The target is a bacterial acetyltransferase.

Target sequence: MISSSRSGLSPIKLGNNVMVAQNVQIIGGNHAFNRTDLPMMFQGEGKQGPIVIENDVWLGASCIILTGVTIGEGAIIAAGSVVTKSVEPYSIVGGNPAKLIKKRENE

Starting minibinder: SSRYFITVDLTFPDKDGNPVTVRITVERPDGAPVSSEELKPVIDRAVDLAREKGLDVDNVPKISIQSRTVVEPN

The structures and binding effects described here were all computed, and none was observed in an experiment.

## N59R/I63L

Given N59R/I63L, the binder was predicted to bind the target better. In a binder loop, Asn59 had only grazed the target, whereas Arg59 formed a salt bridge with its Glu45. On the binder's third strand, Leu63 kept the backbone hydrogen bond to target Ile26 and the packing against Ile12, and added packing against Ile26. Either mutation could have been responsible, and both went into the new baseline.

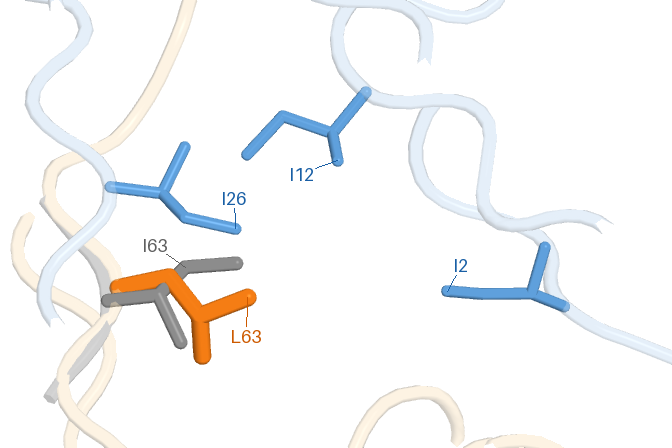
I63L beside target Ile2, Ile12 and Ile26, with the old side chain gray, the new one orange and the target's residues blue. Throughout, dashed lines are the polar contacts of just the one model drawn; only those that persist from model to model count as bonds in the text.

## S36T

The S36T variant's predicted binding was far weaker than the baseline's. Ser36, in the binder's first helix, packed against target Leu14 and Val18 and hydrogen-bonded to the backbone of Gly15, Asn17 and Val18. Threonine kept all of this and also pressed against Gly15, but the binder's Lys40 lost its hydrogen bond to that glycine. The extra methyl group may have crowded a closely fitted site.

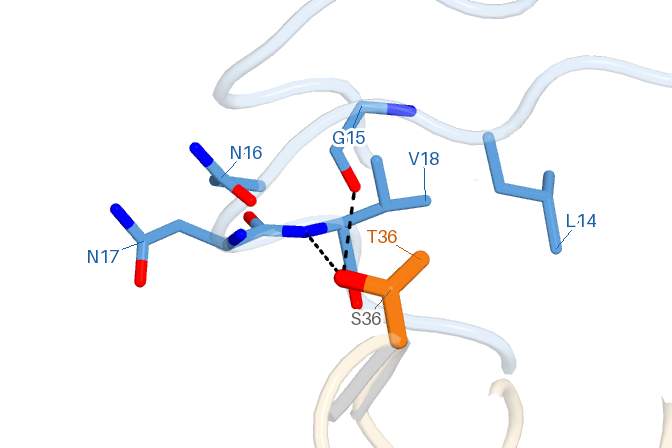
S36T and the target stretch from Leu14 to Val18.

## P61L

P61L was expected to leave the binder better able to bind. On the third strand, Pro61 had packed against target Pro11 and Ile12 and made a backbone hydrogen bond with Gly28. Leu61 gave up that packing but bonded to both Gly28 and Gly29. Proline lacks an amide hydrogen and restricts the backbone, so replacing it probably let the chains pair more fully. This became the baseline.

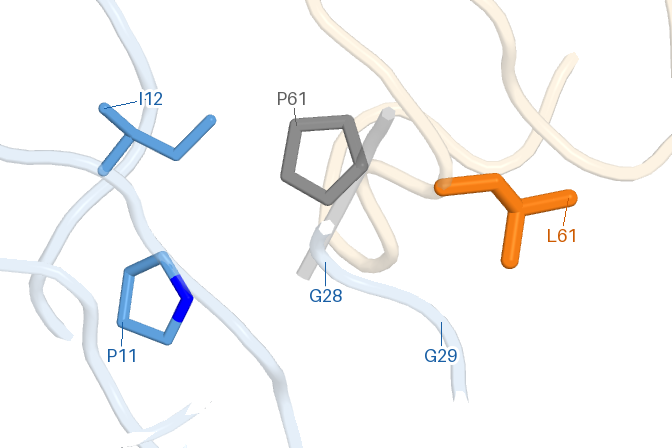
P61L with target Pro11, Ile12, Gly28 and Gly29.

## S36A/R59Q

With S36A/R59Q, the binder was predicted to bind far worse. Ala36, having no hydroxyl, kept only the backbone-to-backbone bond with target Val18, and the binder's Lys40 lost its contacts with Leu14. Gln59 gave up arginine's salt bridge to target Glu45 and its packing on Leu9, and merely brushed Gln48. With two sites disturbed at once, the loss could not be assigned to either.

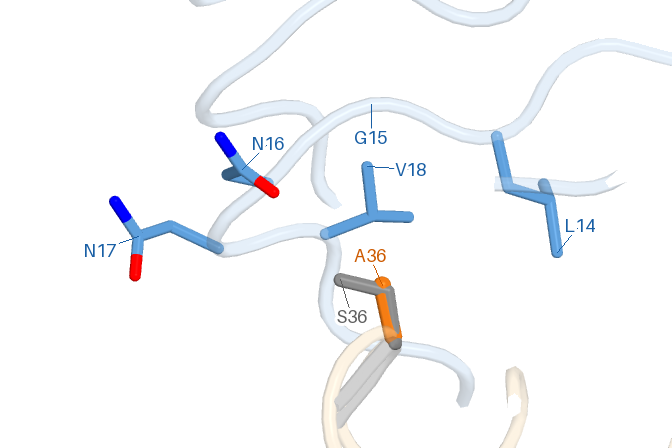
S36A alongside target Leu14, Gly15, Asn16, Asn17 and Val18.

## S36T/E37L

For S36T/E37L, modelled binding fell far below the baseline. Thr36 no longer bonded to the backbone of target Asn17, and Leu37, which cannot replace glutamate's hydrogen bond to that same backbone, found no stable contact. The binder shifted on the target, parting its Pro33 from Met19 and its Lys40 from Leu14. S36T had already been very costly alone, so the leucine's share was unclear.

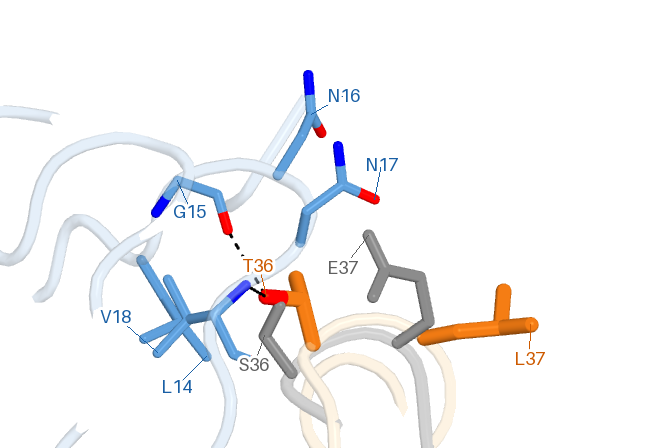
S36T/E37L facing target residues Leu14 through Val18.

## E37Y

E37Y was expected to make the binder less able to bind. Glu37, in the first helix, had hydrogen-bonded to the backbone of target Asn17, while Tyr37 made no lasting contact. Tyrosine can form hydrogen bonds too, but its rigid ring presumably held the hydroxyl in the wrong place. The baseline kept its glutamate.

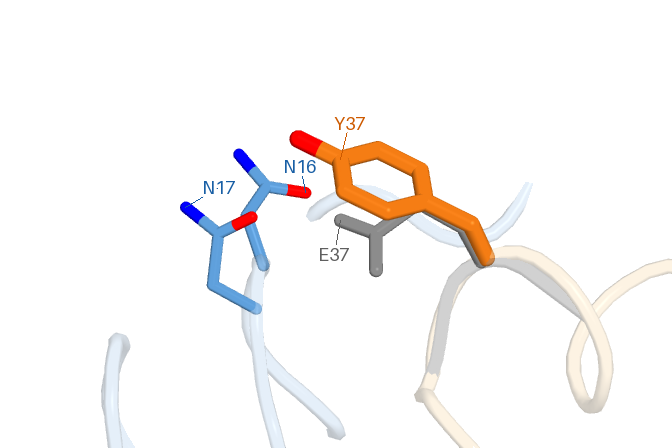
E37Y near target Asn16 and Asn17.

## E37Q

Given E37Q, the binder was predicted to bind about as well as before. Gln37 preserved the hydrogen bond to the backbone of target Asn17 and added another to the same residue. Glutamine has glutamate's reach without its charge, which suggested that a well-placed polar group mattered more here than charge did. With no clear gain, Glu37 stayed.

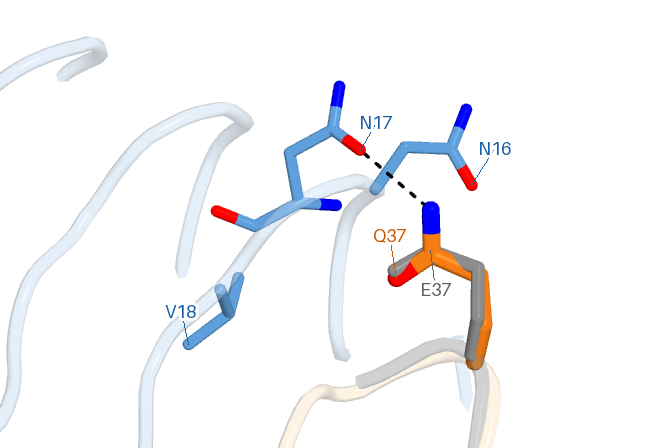
E37Q with target Asn16, Asn17 and Val18.

## S36N

The S36N variant's computed binding was far weaker than the baseline's. Asn36 hydrogen-bonded to the backbone of target Leu14 and Gly15, but lost serine's bond to Asn17 and its side-chain contacts with Val18. The binder's Lys40 also lost its hold on Leu14 and Gly15. Being polar was apparently not enough: the site seemed to need a hydroxyl on a very small side chain.

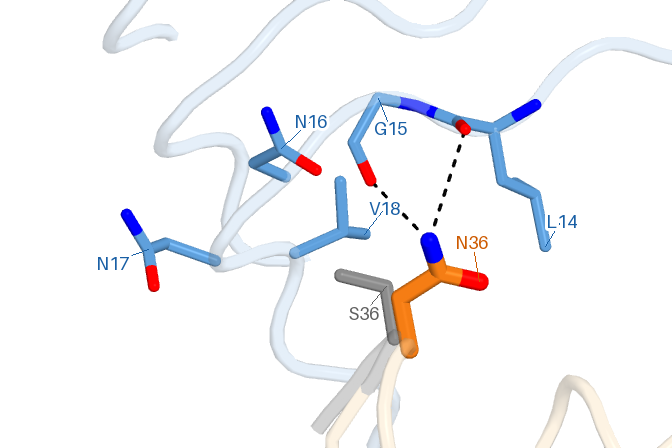
S36N against the target segment from Leu14 to Val18.

## L61E

L61E was expected to leave the binder just as able to bind. Glu61 made the same backbone hydrogen bonds with target Gly28 and Gly29 as leucine had. That a charged side chain could stand in for a hydrophobic one supported the idea that the earlier gain came from removing proline. Leu61 remained in the baseline.

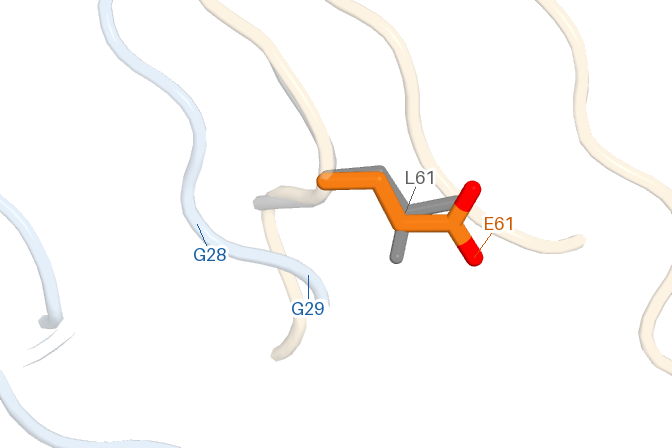
L61E next to target Gly28 and Gly29.

## K62L

With K62L, the binder was predicted to bind better. Lys62, on the third strand, had hydrogen-bonded to target Gln25 and packed against Ile27, whereas Leu62 only lightly touched the stretch from Gln25 to Gly28. A nonpolar side chain is a reasonable neighbor for isoleucine, but the contacts did not explain the gain. The mutation joined the baseline.

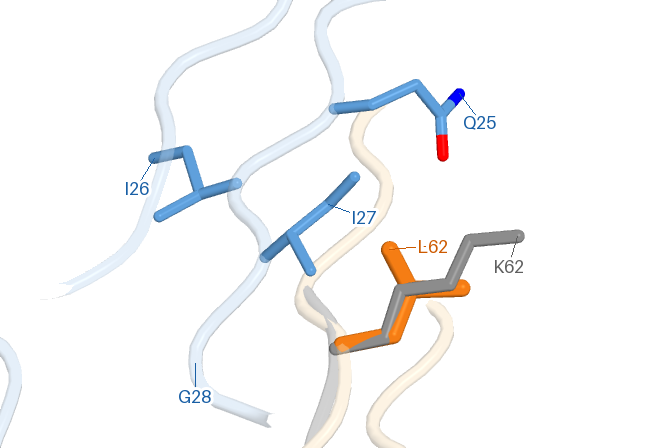
K62L beside target Gln25, Ile26, Ile27 and Gly28.

## Q66D

For Q66D, modelled binding was stronger than the baseline's. Further along the same binder strand, Gln66 was by now only skimming target Asn23, and Asp66 formed a hydrogen bond with that residue's backbone. A short carboxylate is a good acceptor for a backbone amide, which plausibly accounted for the improvement. Asp66 was carried forward.

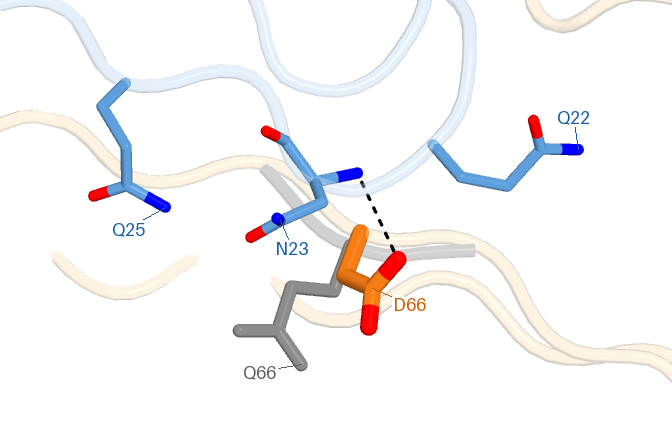
Q66D with target Gln22, Asn23 and Gln25.

## R59L

R59L was expected to leave the binder less able to bind. The loop lost its salt bridge to target Glu45, and Leu59 made only glancing contact with Gln48. Leucine could offer neither of these polar residues a charge or a hydrogen bond, the likely reason for the decline. The baseline kept Arg59.

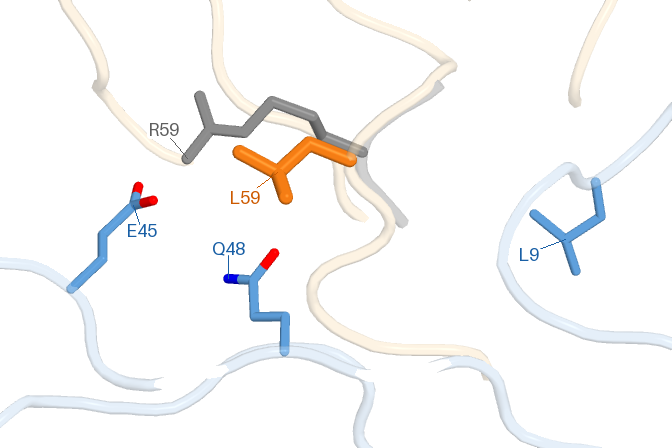
R59L near target Leu9, Glu45 and Gln48.

## D44A

Given D44A, the binder was predicted to bind much as the baseline did. Asp44, in the first helix, had made only faint contact with target Met1, and Ala44 made none that persisted. The position seemed to lie at the fringe of the interface, with little to lose. The mutation was not adopted.

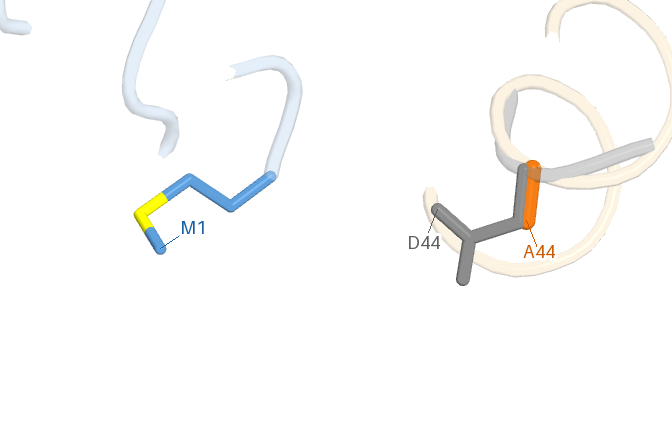
D44A and the target's Met1.

## D66L

The D66L variant's computed binding was weaker than the baseline's. Leu66 packed against target Asn23 but could not make aspartate's hydrogen bond to its backbone. Together with the result for Q66D, this suggested that the hydrogen bond was worth more than simple contact at this spot. Asp66 stayed.

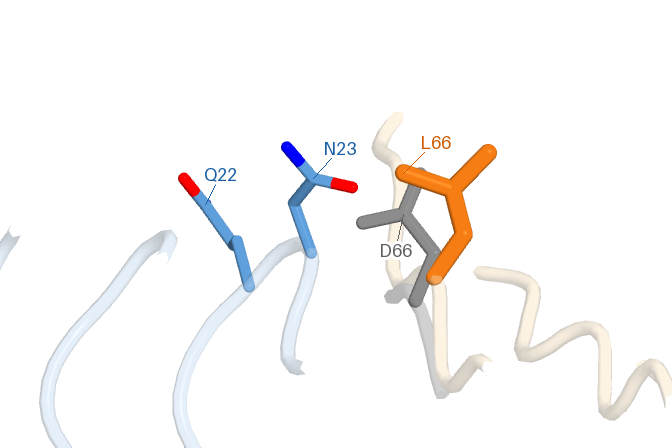
D66L beside target Gln22 and Asn23.

## L39Y

L39Y was expected to leave the binder far less able to bind. In the first helix, Tyr39 packed against target Val20 just as leucine had, but the surroundings changed. The binder's Ser36 lost its packing on target Leu14, while its Leu10, Ile43 and Val60 gained contact with target Leu9. The larger, more polar ring may have fitted poorly and disturbed its neighbors, and the added contacts did not compensate.

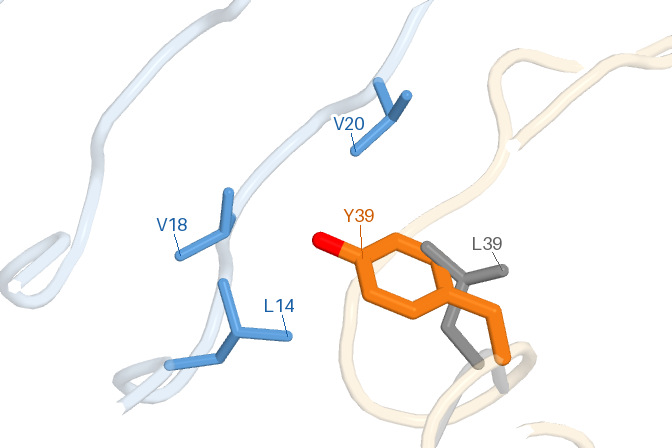
L39Y with target Leu14, Val18 and Val20.

## V60P

With V60P, the binder was predicted to bind about the same. In the loop before the third strand, Val60 had packed against target Ile12. Pro60 kept that contact and added Leu9 and Pro11, and the binder's Leu10 and Phe12 also met target Leu9. Proline was tolerated here, where no backbone hydrogen bond to the target was at stake, but the extra packing brought no clear benefit. Val60 was retained.

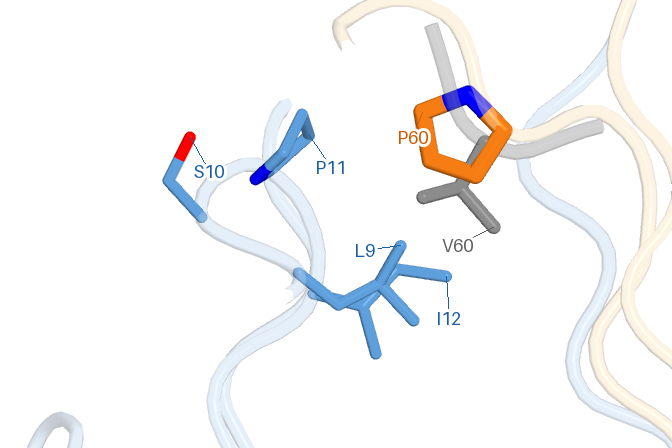
V60P alongside target Leu9, Ser10, Pro11 and Ile12.

## R59N

For R59N, which restored the starting residue, modelled binding was on par with the baseline. Asn59 gave up the salt bridge to target Glu45, but packed against Leu9 and hydrogen-bonded to Gln48. The salt bridge therefore looked replaceable by another polar contact, which leucine had been unable to supply. This hinted that I63L drove the first variant's gain, though it was never tested alone. Arg59 stayed.

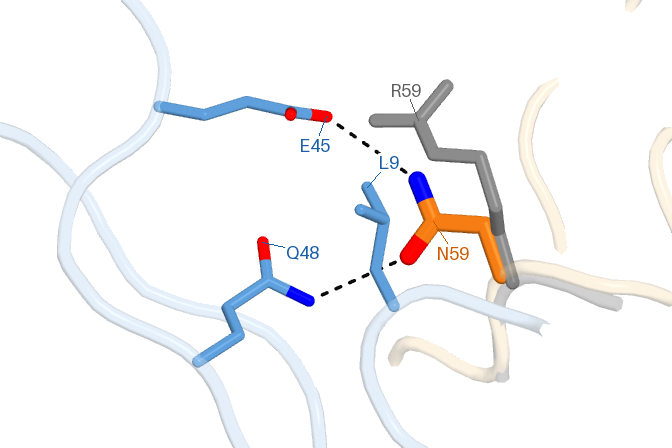
R59N with target Leu9, Glu45 and Gln48.

## The final design

The best design carried N59R/P61L/K62L/I63L/Q66D. It was predicted to bind far better than the starting minibinder, with a confidently modelled interface.

Final sequence: SSRYFITVDLTFPDKDGNPVTVRITVERPDGAPVSSEELKPVIDRAVDLAREKGLDVDRVLLLSIDSRTVVEPN

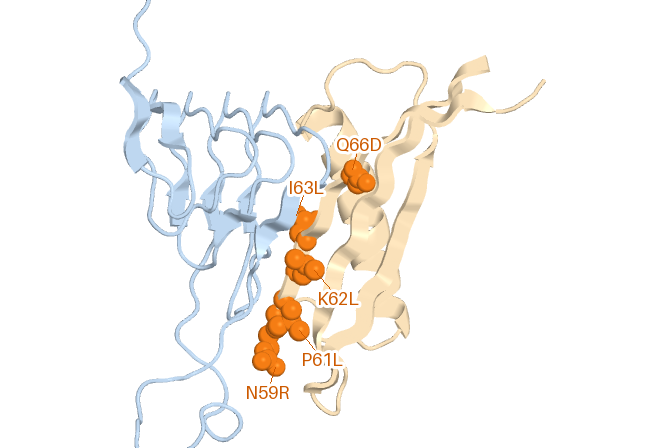
The whole final complex, with the target pale blue, the binder pale orange and the side chains that differ from the start shown as orange spheres.

## What this target wants

The predictions favored a binder that satisfied the target's exposed backbone in two places. One was the stretch from Leu14 to Val20, held by the binder's Val34, Ser36 and Lys40. Serine was the only residue that worked well at 36: threonine and asparagine were very costly, as was a double mutant containing alanine, and each cost Lys40 some of its contacts. Position 37 favored glutamate or glutamine over tyrosine, and position 39 strongly favored leucine over tyrosine against target Val20.

The other was the stretch from Asn23 to Gly29, which paired with the binder's third strand through the backbones of residues 61, 63 and 65. Leucine and glutamate both suited 61 better than proline. Leu63 and Ile65 supplied aliphatic packing against target Ile12, Ile26 and Val20, and Ser64 bonded to Gln25. Leucine was preferred to lysine at 62, where it packed against target Ile27 in the final model, and aspartate was the best residue tried at 66. In the preceding loop, 59 favored a polar side chain, either arginine or asparagine, while 60 accepted valine or proline.

The changes to avoid, according to the predictions, were added bulk at 36 or 39, proline at 61, and hydrophobic replacements for the polar contacts at 37, 59 and 66.